# Mutating a nanobody against an AIG2-like protein

The target was a gamma-glutamylcyclotransferase AIG2-like domain-containing protein from the TACK group of archaea, or possibly one domain of it. Its binding site combined helices, strands and loops, with basic side chains alongside exposed aromatic rings. All structures and binding effects described here were computed, and none was measured.

Target sequence: MPGVDIWYFAFGSNMSTRRMKKAIGHWNDARRAILRGYEAGFFSYSQQWGCGVLDLVEREGANVPGVAYLIDDERANVLDRYEGVPSIARRLHVRVEVEGLGEVDAYTYVMVDRRKFVQPSKAYLDSLVSGLREWGYGERVEEILRRARSPGS

Starting nanobody (VHH): QVQLVESGGGLVQAGGSLRLSCAASGSTSSIFFMGWYRQAPGKQRELVAVINTDGNIFYADSVEGRSTISSDNAKNTVYLQLSSLKPEDTAVYYCNAREMIDSDFPDYKDYWGQGTQVTVSS

The two are predicted to dock like this:
């Protein structure tokens, strides 16, 4: 039976299609996307990674590069389990500008417990940088690495 | 396979200090962080502190400023120094290690010690 498809906006390690394939196996579409009105930073500890990971805060005039994946409900529920919904993460409803499609309704994950700054590991940063480069966001890498070195950068 | 052995627990008076140790043995080359959790009677297990292979450290708010985690890589051992102990720190303290199975996906395996009891008397 056909499921209801939804857009999932990935801005962290899930930009890697290799990671997404291992996590959920399939998506119906994947495109570059921009989330406006938010800033990405290292405000959250991930028990999965043992380090700080990228999260979102509202910030007028800022934007976050990522990937919009079109997935069915079952795949979204698999991701919920991987992300630790509802106690570790929650779904956040957003509108994202998807390359070739304009603005769409989507969801993303944000962490429940927020801190001023939590330092990421080299392993996490390598995963994040790899995803950014896969999708042609190489110009964004230096900014993310600067934010990984200090709070509020 | 990784085995974790905790030591250093015991009975201590309020305001005192304890040093917990966790020795890891077996195939430890793929461990990418180790840490301490605790569980008081009737409560859920909670994170205390984590140290990763980069040396980055994270402390739970409840122990910030009263605990220090450190590692001795030559001995595959992680230490948790607890100070200014309070009766609410009474719990079983568990060592945890997480092994990375596949660096391209956060595929991992958790190892747990059997726990060491810390009891803080007033």
């Amino acid at each position: 039976m056909p499921g209801v498809d939804i857009w999932y906006f990935a801005f962290g390690s899930n930009m890697s299609t290799r990671r997404m394939k291992k996590a959920i196996g399939h998506w119906n579409d994947a495109r570059r996307a921009i989330l406006r009105g938010y800033e990405a930073g290292f405000f959250s500890y991930s028990q999965q990674w043992g380090c700080g990971v990228l999260d979102l805060v509202e910030r007028e005039g800022a934007n976050v590069p990522g990937v919009a994946y079109l997935i069915d409900d079952e795949r979204a529920n698999v991701l919920d389990r991987y992300e630790g919904v509802p106690s570790i993460a929650r779904r956040l409803h957003v509108r994202v500008e998807v390359e070739g499609l304009g603005e769409v309704d989507a969801y993303t994950y944000v962490m429940v417990d927020r801190r001023k700054f939590v330092q990421p590991s080299k392993a996490y940063l390598d995963s994040l940088v790899s995803g950014l480069r896969e999708w042609g966001y190489g110009e964004r890498v230096e900014e993310i690495l600067r934010r990984a070195r200090s709070p509020g950068s | 396979q990784v085995q974790l052995v905790e030591s250093g627990g015991g009975l201590v008076q309020a305001g005192g200090s304890l040093r917990l140790s966790c020795a890891a043995s077996g195939s430890t080359s793929s461990i990418f962080f180790m840490g301490w959790y605790r569980q008081a009677p009737g409560k859920q297990r909670e994170l205390v502190a984590v140290i990763n292979t980069d040396g980055n450290i994270f402390y739970a708010d409840s122990v910030e400023g009263r605990s220090t985690i450190s590692s001795d890589n030559a001995k595959n051992t992680v230490y948790l120094q607890l100070s200014s102990l309070k009766p609410e720190d009474t719990a079983v303290y568990y060592c945890n290690a997480r092994e990375m199975i596949d660096s391209d996906f956060p595929d991992y395996k958790d190892y747990w010690g059997q726990g060491t009891q810390v009891t803080v008397s007033s």

Numbering runs sequentially along each chain and follows no antibody scheme.

In the starting model, the binder's CDR3 met the target's helical Arg18, Arg19, Lys22, Ala23 and Tyr82, and the loop from Gln47 to Trp49. CDR1 rested on target Trp49 and Gly50. CDR2 and nearby framework residues covered target Tyr45 and much of the stretch from Arg115 to Lys122. Each variant was built from, and compared with, the best design at the time, called the parent sequence.

## 1. Tryptophan in place of Ser103, leucine in place of Pro106

Here tryptophan in place of Ser103 and leucine in place of Pro106, both in CDR3, kept predicted binding steady. The serine had only grazed target Arg19, whereas the tryptophan made a backbone hydrogen bond to it and lay against Trp49 and Ala123. The leucine kept the proline's contacts with target Gln48 and Trp49 but lost Arg19. Elsewhere, binder Asn52 gained a hydrogen bond to target Gly50, and binder Phe105 left target Tyr82. Gains and losses may have cancelled, and the pair was not kept.

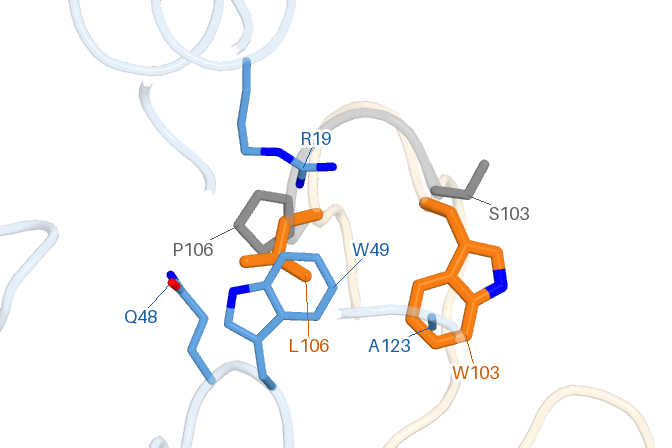
Tryptophan in place of Ser103 and leucine in place of Pro106, with old side chains gray, new ones orange, and target Arg19, Gln48, Trp49 and Ala123 blue. Throughout, dashed lines are the polar contacts of just the one model drawn; the text follows the consensus of the predictions, so the two can differ.

## 2. Alanine in place of Phe105

With alanine in place of Phe105 in CDR3, predicted target engagement was comparable to that of the parent sequence. The ring had rested against target Arg19, Lys22, Ala23 and Tyr82, while the methyl group scarcely reached the first two. Binder Pro106 also lost target Gln48, and binder Glu64 gained a salt bridge to target Arg115. Either the ring contributed less than its contacts suggested or the new bridge compensated. Phe105 stayed.

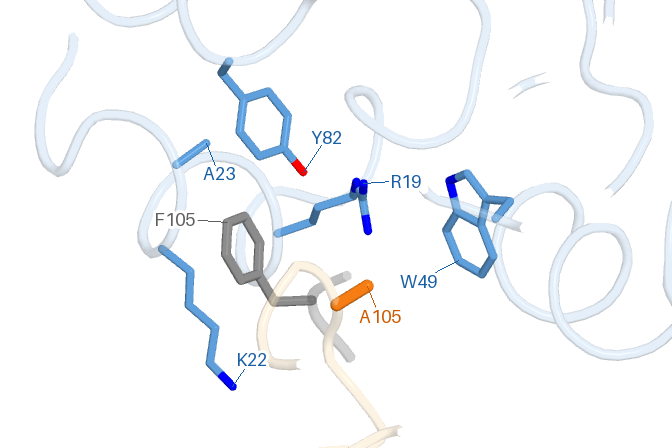
Alanine in place of Phe105, with target Arg19, Lys22, Ala23, Trp49 and Tyr82.

## 3. Isoleucine in place of Val50

The verdict on isoleucine in place of Val50, in CDR2, was that predicted binding worsened. Both side chains sat against target Tyr45, so the contacts did not explain the difference. Possibly there was little room for an extra carbon beside that ring. The valine was retained.

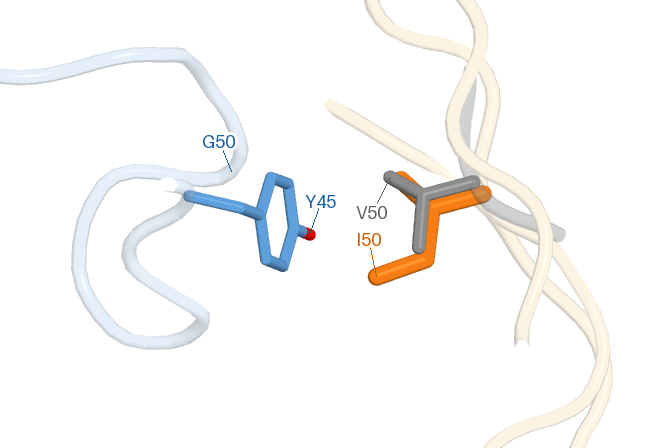
Isoleucine in place of binder Val50, with target Tyr45 and Gly50.

## 4. Threonine in place of Arg98

Threonine in place of Arg98, at the start of CDR3, greatly weakened predicted binding. The arginine had donated hydrogen bonds to the backbone of target Gln47 and Gln48, a reach that threonine probably could not match. The variant could not be placed reliably on the target, so its contacts were unknown. Arg98 stayed.

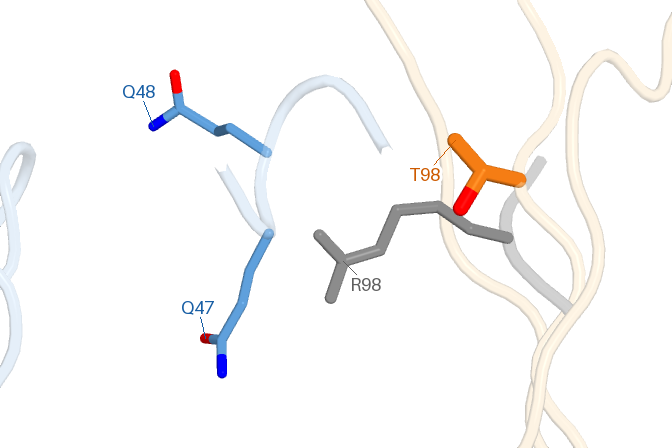
Threonine in place of Arg98, with target Gln47 and Gln48.

## 5. Isoleucine in place of Asn52

Putting isoleucine in place of Asn52, in CDR2, left the parent sequence as by far the better predicted binder. The asparagine had made only light contact with target Gly50, Cys51 and Ser121, yet without it no trustworthy bound arrangement emerged. A compact amide can hydrogen-bond to exposed backbone, as this one did in the first variant, and a branched hydrocarbon probably suited that spot poorly. The mutation was dropped.

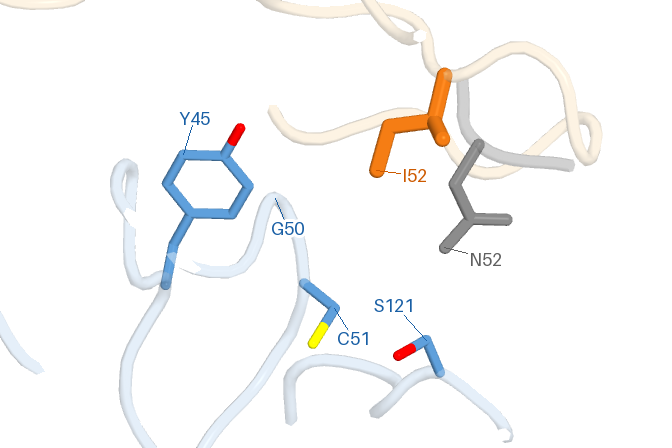
Isoleucine in place of Asn52, with target Tyr45, Gly50, Cys51 and Ser121.

## 6. Phenylalanine in place of Met100, leucine in place of Pro106

The predicted outcome for phenylalanine in place of Met100 with leucine in place of Pro106, both in CDR3, was a gain over the parent sequence. Position 100 remained peripheral: methionine had brushed target Trp49 and Ala123, and phenylalanine brushed Gln48 and Trp49. The leucine kept target Arg19 but traded Gln48 and Trp49 for Lys22 and Tyr82, while binder Phe105 withdrew from target Lys22, Ala23 and Tyr82. Binder Asp104 gained packing and a salt bridge with target Lys22, and binder Glu64 paired with target Arg115.

CDR3 seemed to have resettled with better charge pairing along the basic helix, although neither mutation could be credited alone. Both were carried forward.

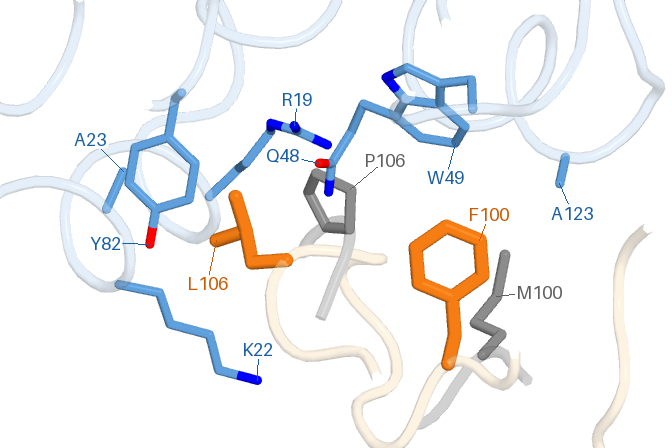
Phenylalanine in place of Met100 and leucine in place of Pro106, with target Arg19, Lys22, Gln48, Trp49 and Tyr82.

## 7. Tryptophan in place of Ser103

Here tryptophan in place of Ser103, as a single mutation of the new parent sequence, lowered predicted binding. The serine had hardly touched target Arg18, and the indole again lay on Trp49 and Ala123. Binder Phe105 and Leu106 gained packing too. However, binder Asp102 lost its salt bridge to target Lys22, binder Asp104 its backbone hydrogen bond to target Arg19, and binder Phe33 its contact with target Trp49. The added packing apparently did not repay these losses, and Ser103 stayed.

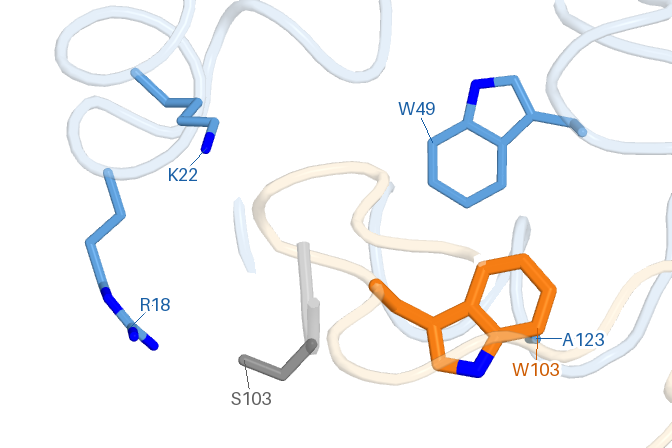
Tryptophan in place of Ser103, with target Arg18, Lys22, Trp49 and Ala123.

## 8. Valine in place of Phe33

Valine in place of Phe33, in CDR1, left predicted binding essentially unchanged. The smaller residue kept contact with target Gly50 but no longer reached Trp49. Binder Asp102 lost its salt bridge to target Lys22, and binder Asp104 lost packing on that lysine and its backbone hydrogen bond to target Arg19. The contacts did not show what offset these losses. The ring seemed dispensable, but the parent sequence stood.

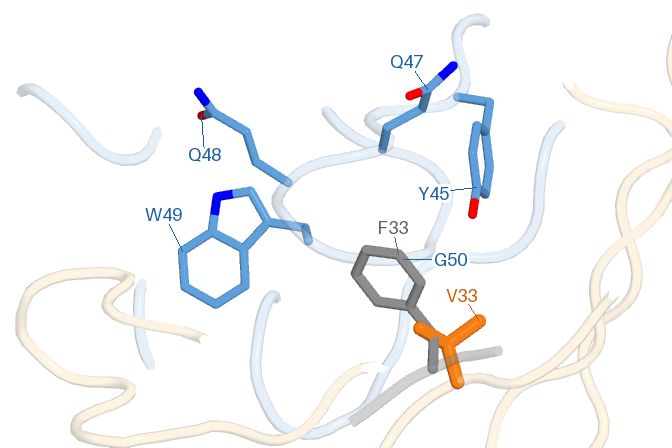
Valine in place of Phe33, with target Tyr45, Gln47, Gln48, Trp49 and Gly50.

## 9. Asparagine in place of Phe100

With asparagine in place of Phe100 in CDR3, the variant was predicted to outperform the parent sequence. The phenylalanine had only skimmed target Gln48 and Trp49, and the asparagine made no persistent contact at all. Binder Asp104 gained packing against target Arg19, while binder Phe33 lost target Trp49. The benefit was presumably indirect, perhaps because a small polar residue let the loop settle better than a largely idle ring did. Asn100 was carried forward.

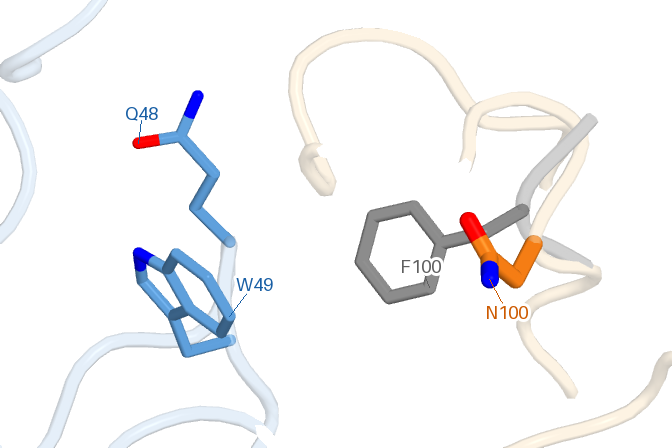
Asparagine in place of Phe100, with target Gln48 and Trp49.

## 10. Glutamate in place of Asp54

Against the parent sequence, glutamate in place of Asp54 in CDR2 was predicted to be a wash. Both acids lay against target Ser121 and hydrogen-bonded to the backbone of Lys122, and the longer one also packed against that lysine. The site appeared to accept a carboxylate at either length. Asp54 was retained.

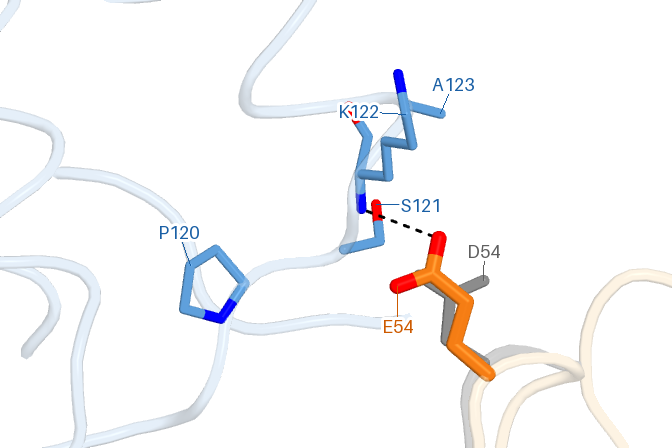
Glutamate in place of Asp54, with target Pro120, Ser121, Lys122 and Ala123.

## 11. Arginine in place of Tyr59

Here arginine in place of Tyr59, in CDR2, kept modelled binding steady. This position hydrogen-bonded to target Arg115 through its main chain before and after, which probably explained its tolerance of a very different side chain. Binder Glu64 lost its salt bridge to the same target arginine without evident cost. The mutation was not kept.

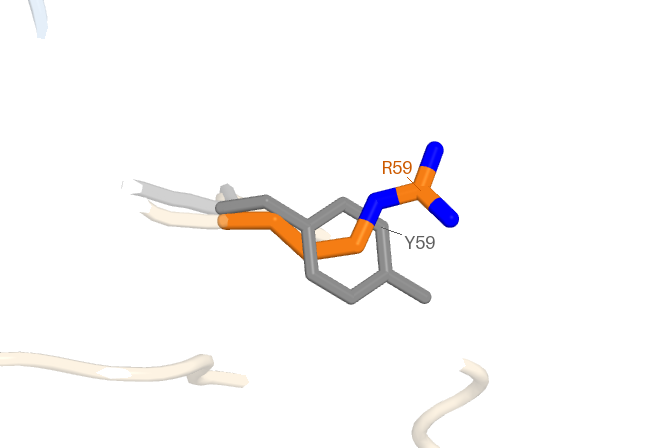
Arginine in place of Tyr59, with no target residue near enough to be drawn.

## 12. Phenylalanine in place of Asn56

With phenylalanine in place of Asn56 in CDR2, predicted target engagement was sharply reduced. Either side chain rested on target Gln119, but neighbouring binder Asp54 lost both its contact with target Ser121 and its hydrogen bond to the Lys122 backbone. The bulky ring probably dislodged this part of CDR2. Asn56 stayed.

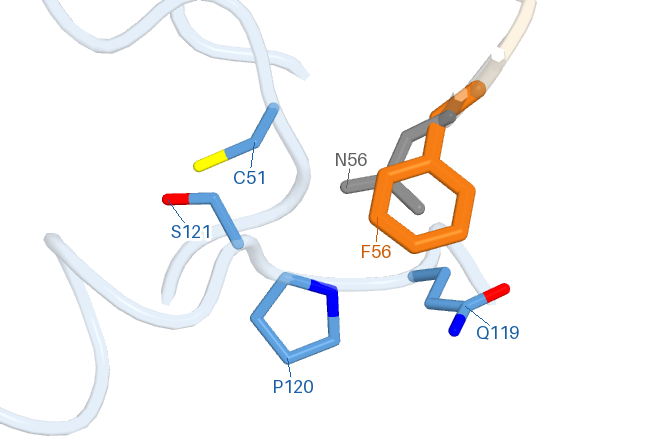
Phenylalanine in place of Asn56, with target Cys51, Gln119, Pro120 and Ser121.

## 13. Asparagine in place of Asp54

The verdict on asparagine in place of Asp54 was much worse predicted binding. Although nearly the same size as the acid, the amide lost the hydrogen bond to the backbone of target Lys122 and only grazed Ser121. Since glutamate had been tolerated, the likely requirement was a carboxylate, a strong acceptor for a backbone NH. The aspartate was retained.

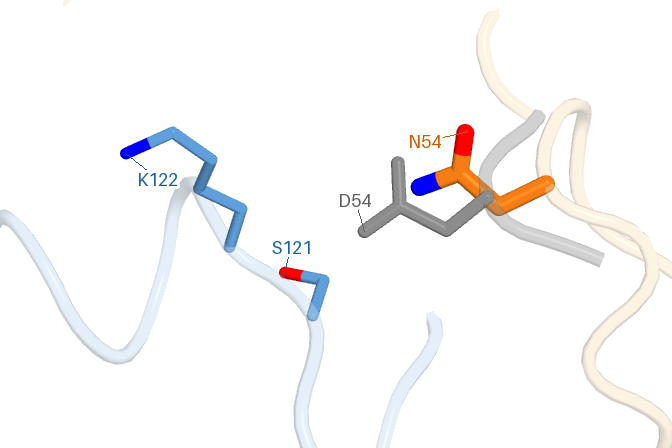
Asparagine in place of Asp54, with target Ser121 and Lys122.

## 14. Tyrosine in place of Phe58

Tyrosine in place of Phe58, in CDR2, weakened predicted binding. The ring still lay against target Tyr45 and Arg115 and gained a hydrogen bond to the arginine, but it lost Val118. Binder Asp61 also no longer sat close to the like charge of target Asp113. Neither apparent benefit sufficed, which suggested that the nonpolar fit against Val118 mattered more. Phe58 stayed.

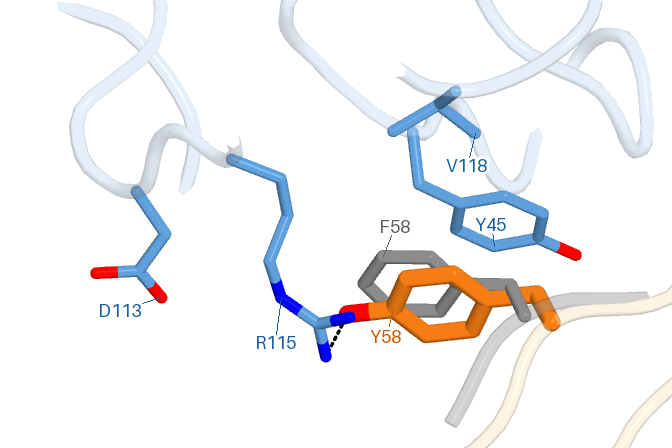
Tyrosine in place of Phe58, with target Tyr45, Asp113, Arg115 and Val118.

## 15. Valine in place of Phe33, alongside Asn100

With valine in place of Phe33, now in a binder carrying Asn100, the variant was predicted to surpass the parent sequence. In this background the phenylalanine had contacted target Gln47 and Gly50, and the valine kept only Gly50, so the contacts did not explain the gain. The same mutation had been neutral alongside Phe100. It may have cost less this time because the ring had already lost target Trp49. Val33 was carried forward.

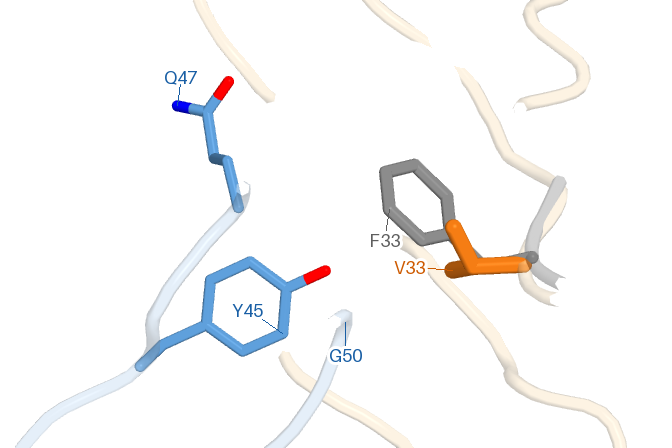
Valine in place of Phe33, with target Tyr45, Gln47 and Gly50.

## 16. Glutamine in place of Asn52, tryptophan in place of Phe58

The predicted outcome for glutamine in place of Asn52 with tryptophan in place of Phe58, both in CDR2, was a large loss. The glutamine preserved the hydrogen bond to the backbone of target Gly50 and added packing on Gly50 and Cys51. The tryptophan, like the phenylalanine, met target Tyr45, Arg115 and Val118. Yet binder Phe32, Val33 and Asp54 lost their packing on target Trp49, Gly50 and Ser121, respectively. The extra bulk may have propped the surfaces apart, though neither mutation could be blamed alone. Both were dropped.

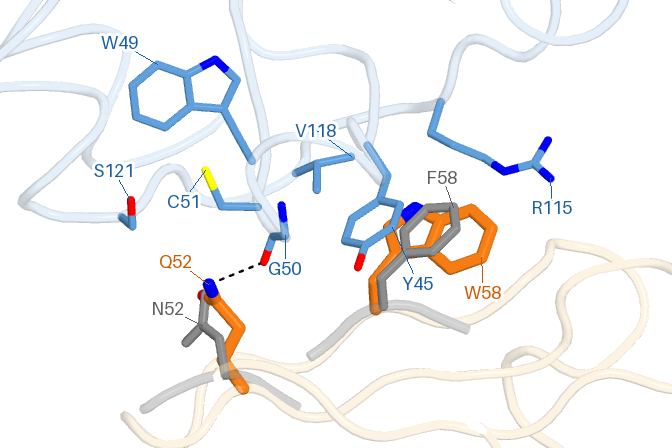
Glutamine in place of Asn52 and tryptophan in place of Phe58, with target Tyr45, Gly50, Cys51, Arg115 and Val118.

## The resulting design

The best design came from variant 15 and carried valine in place of Phe33, asparagine in place of Met100 and leucine in place of Pro106. It was predicted to bind far better than the starting nanobody, and its interface was modelled with confidence.

Final sequence: QVQLVESGGGLVQAGGSLRLSCAASGSTSSIFVMGWYRQAPGKQRELVAVINTDGNIFYADSVEGRSTISSDNAKNTVYLQLSSLKPEDTAVYYCNARENIDSDFLDYKDYWGQGTQVTVSS

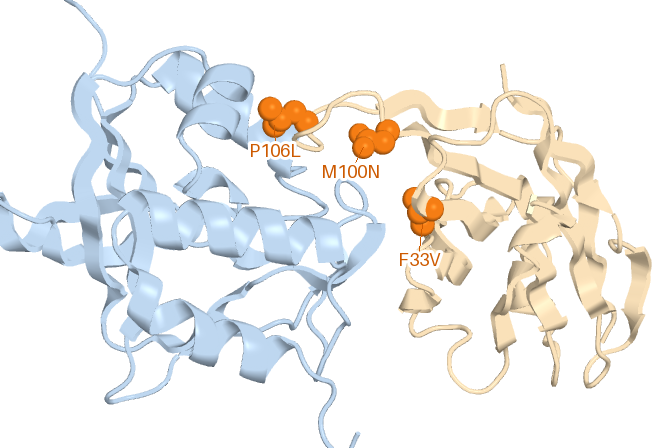
The whole final complex, with the target pale blue, the binder pale orange and the side chains that differ from the start as orange spheres.

## What this target wants from a binder

The predictions favored polar side chains able to reach the target's backbone: a long arginine at binder position 98 for target Gln47, a compact asparagine at 52 for Gly50, and a carboxylate at 54 for Lys122. Against target Tyr45 they favored closely fitting nonpolar residues, with valine preferred to isoleucine at binder position 50 and phenylalanine to tyrosine at 58.

The best model met the target's basic helix with binder Asp102 and Asp104, and laid binder Leu106 across target Arg19, Lys22, Ala23 and Tyr82, although none of these three binder positions was tested alone. The predictions also favored a small polar residue at 100 and, with that present, valine at 33. Positions 59 and 105 tolerated the one replacement tried at each.

They went against shortening Arg98, making Asn52 hydrophobic, neutralizing Asp54, crowding CDR2 with larger side chains, notably at 56, and adding a ring at 103 when it cost the neighbouring acids their polar contacts. Extra packing was a poor guide to predicted binding whenever it disturbed the contacts around it.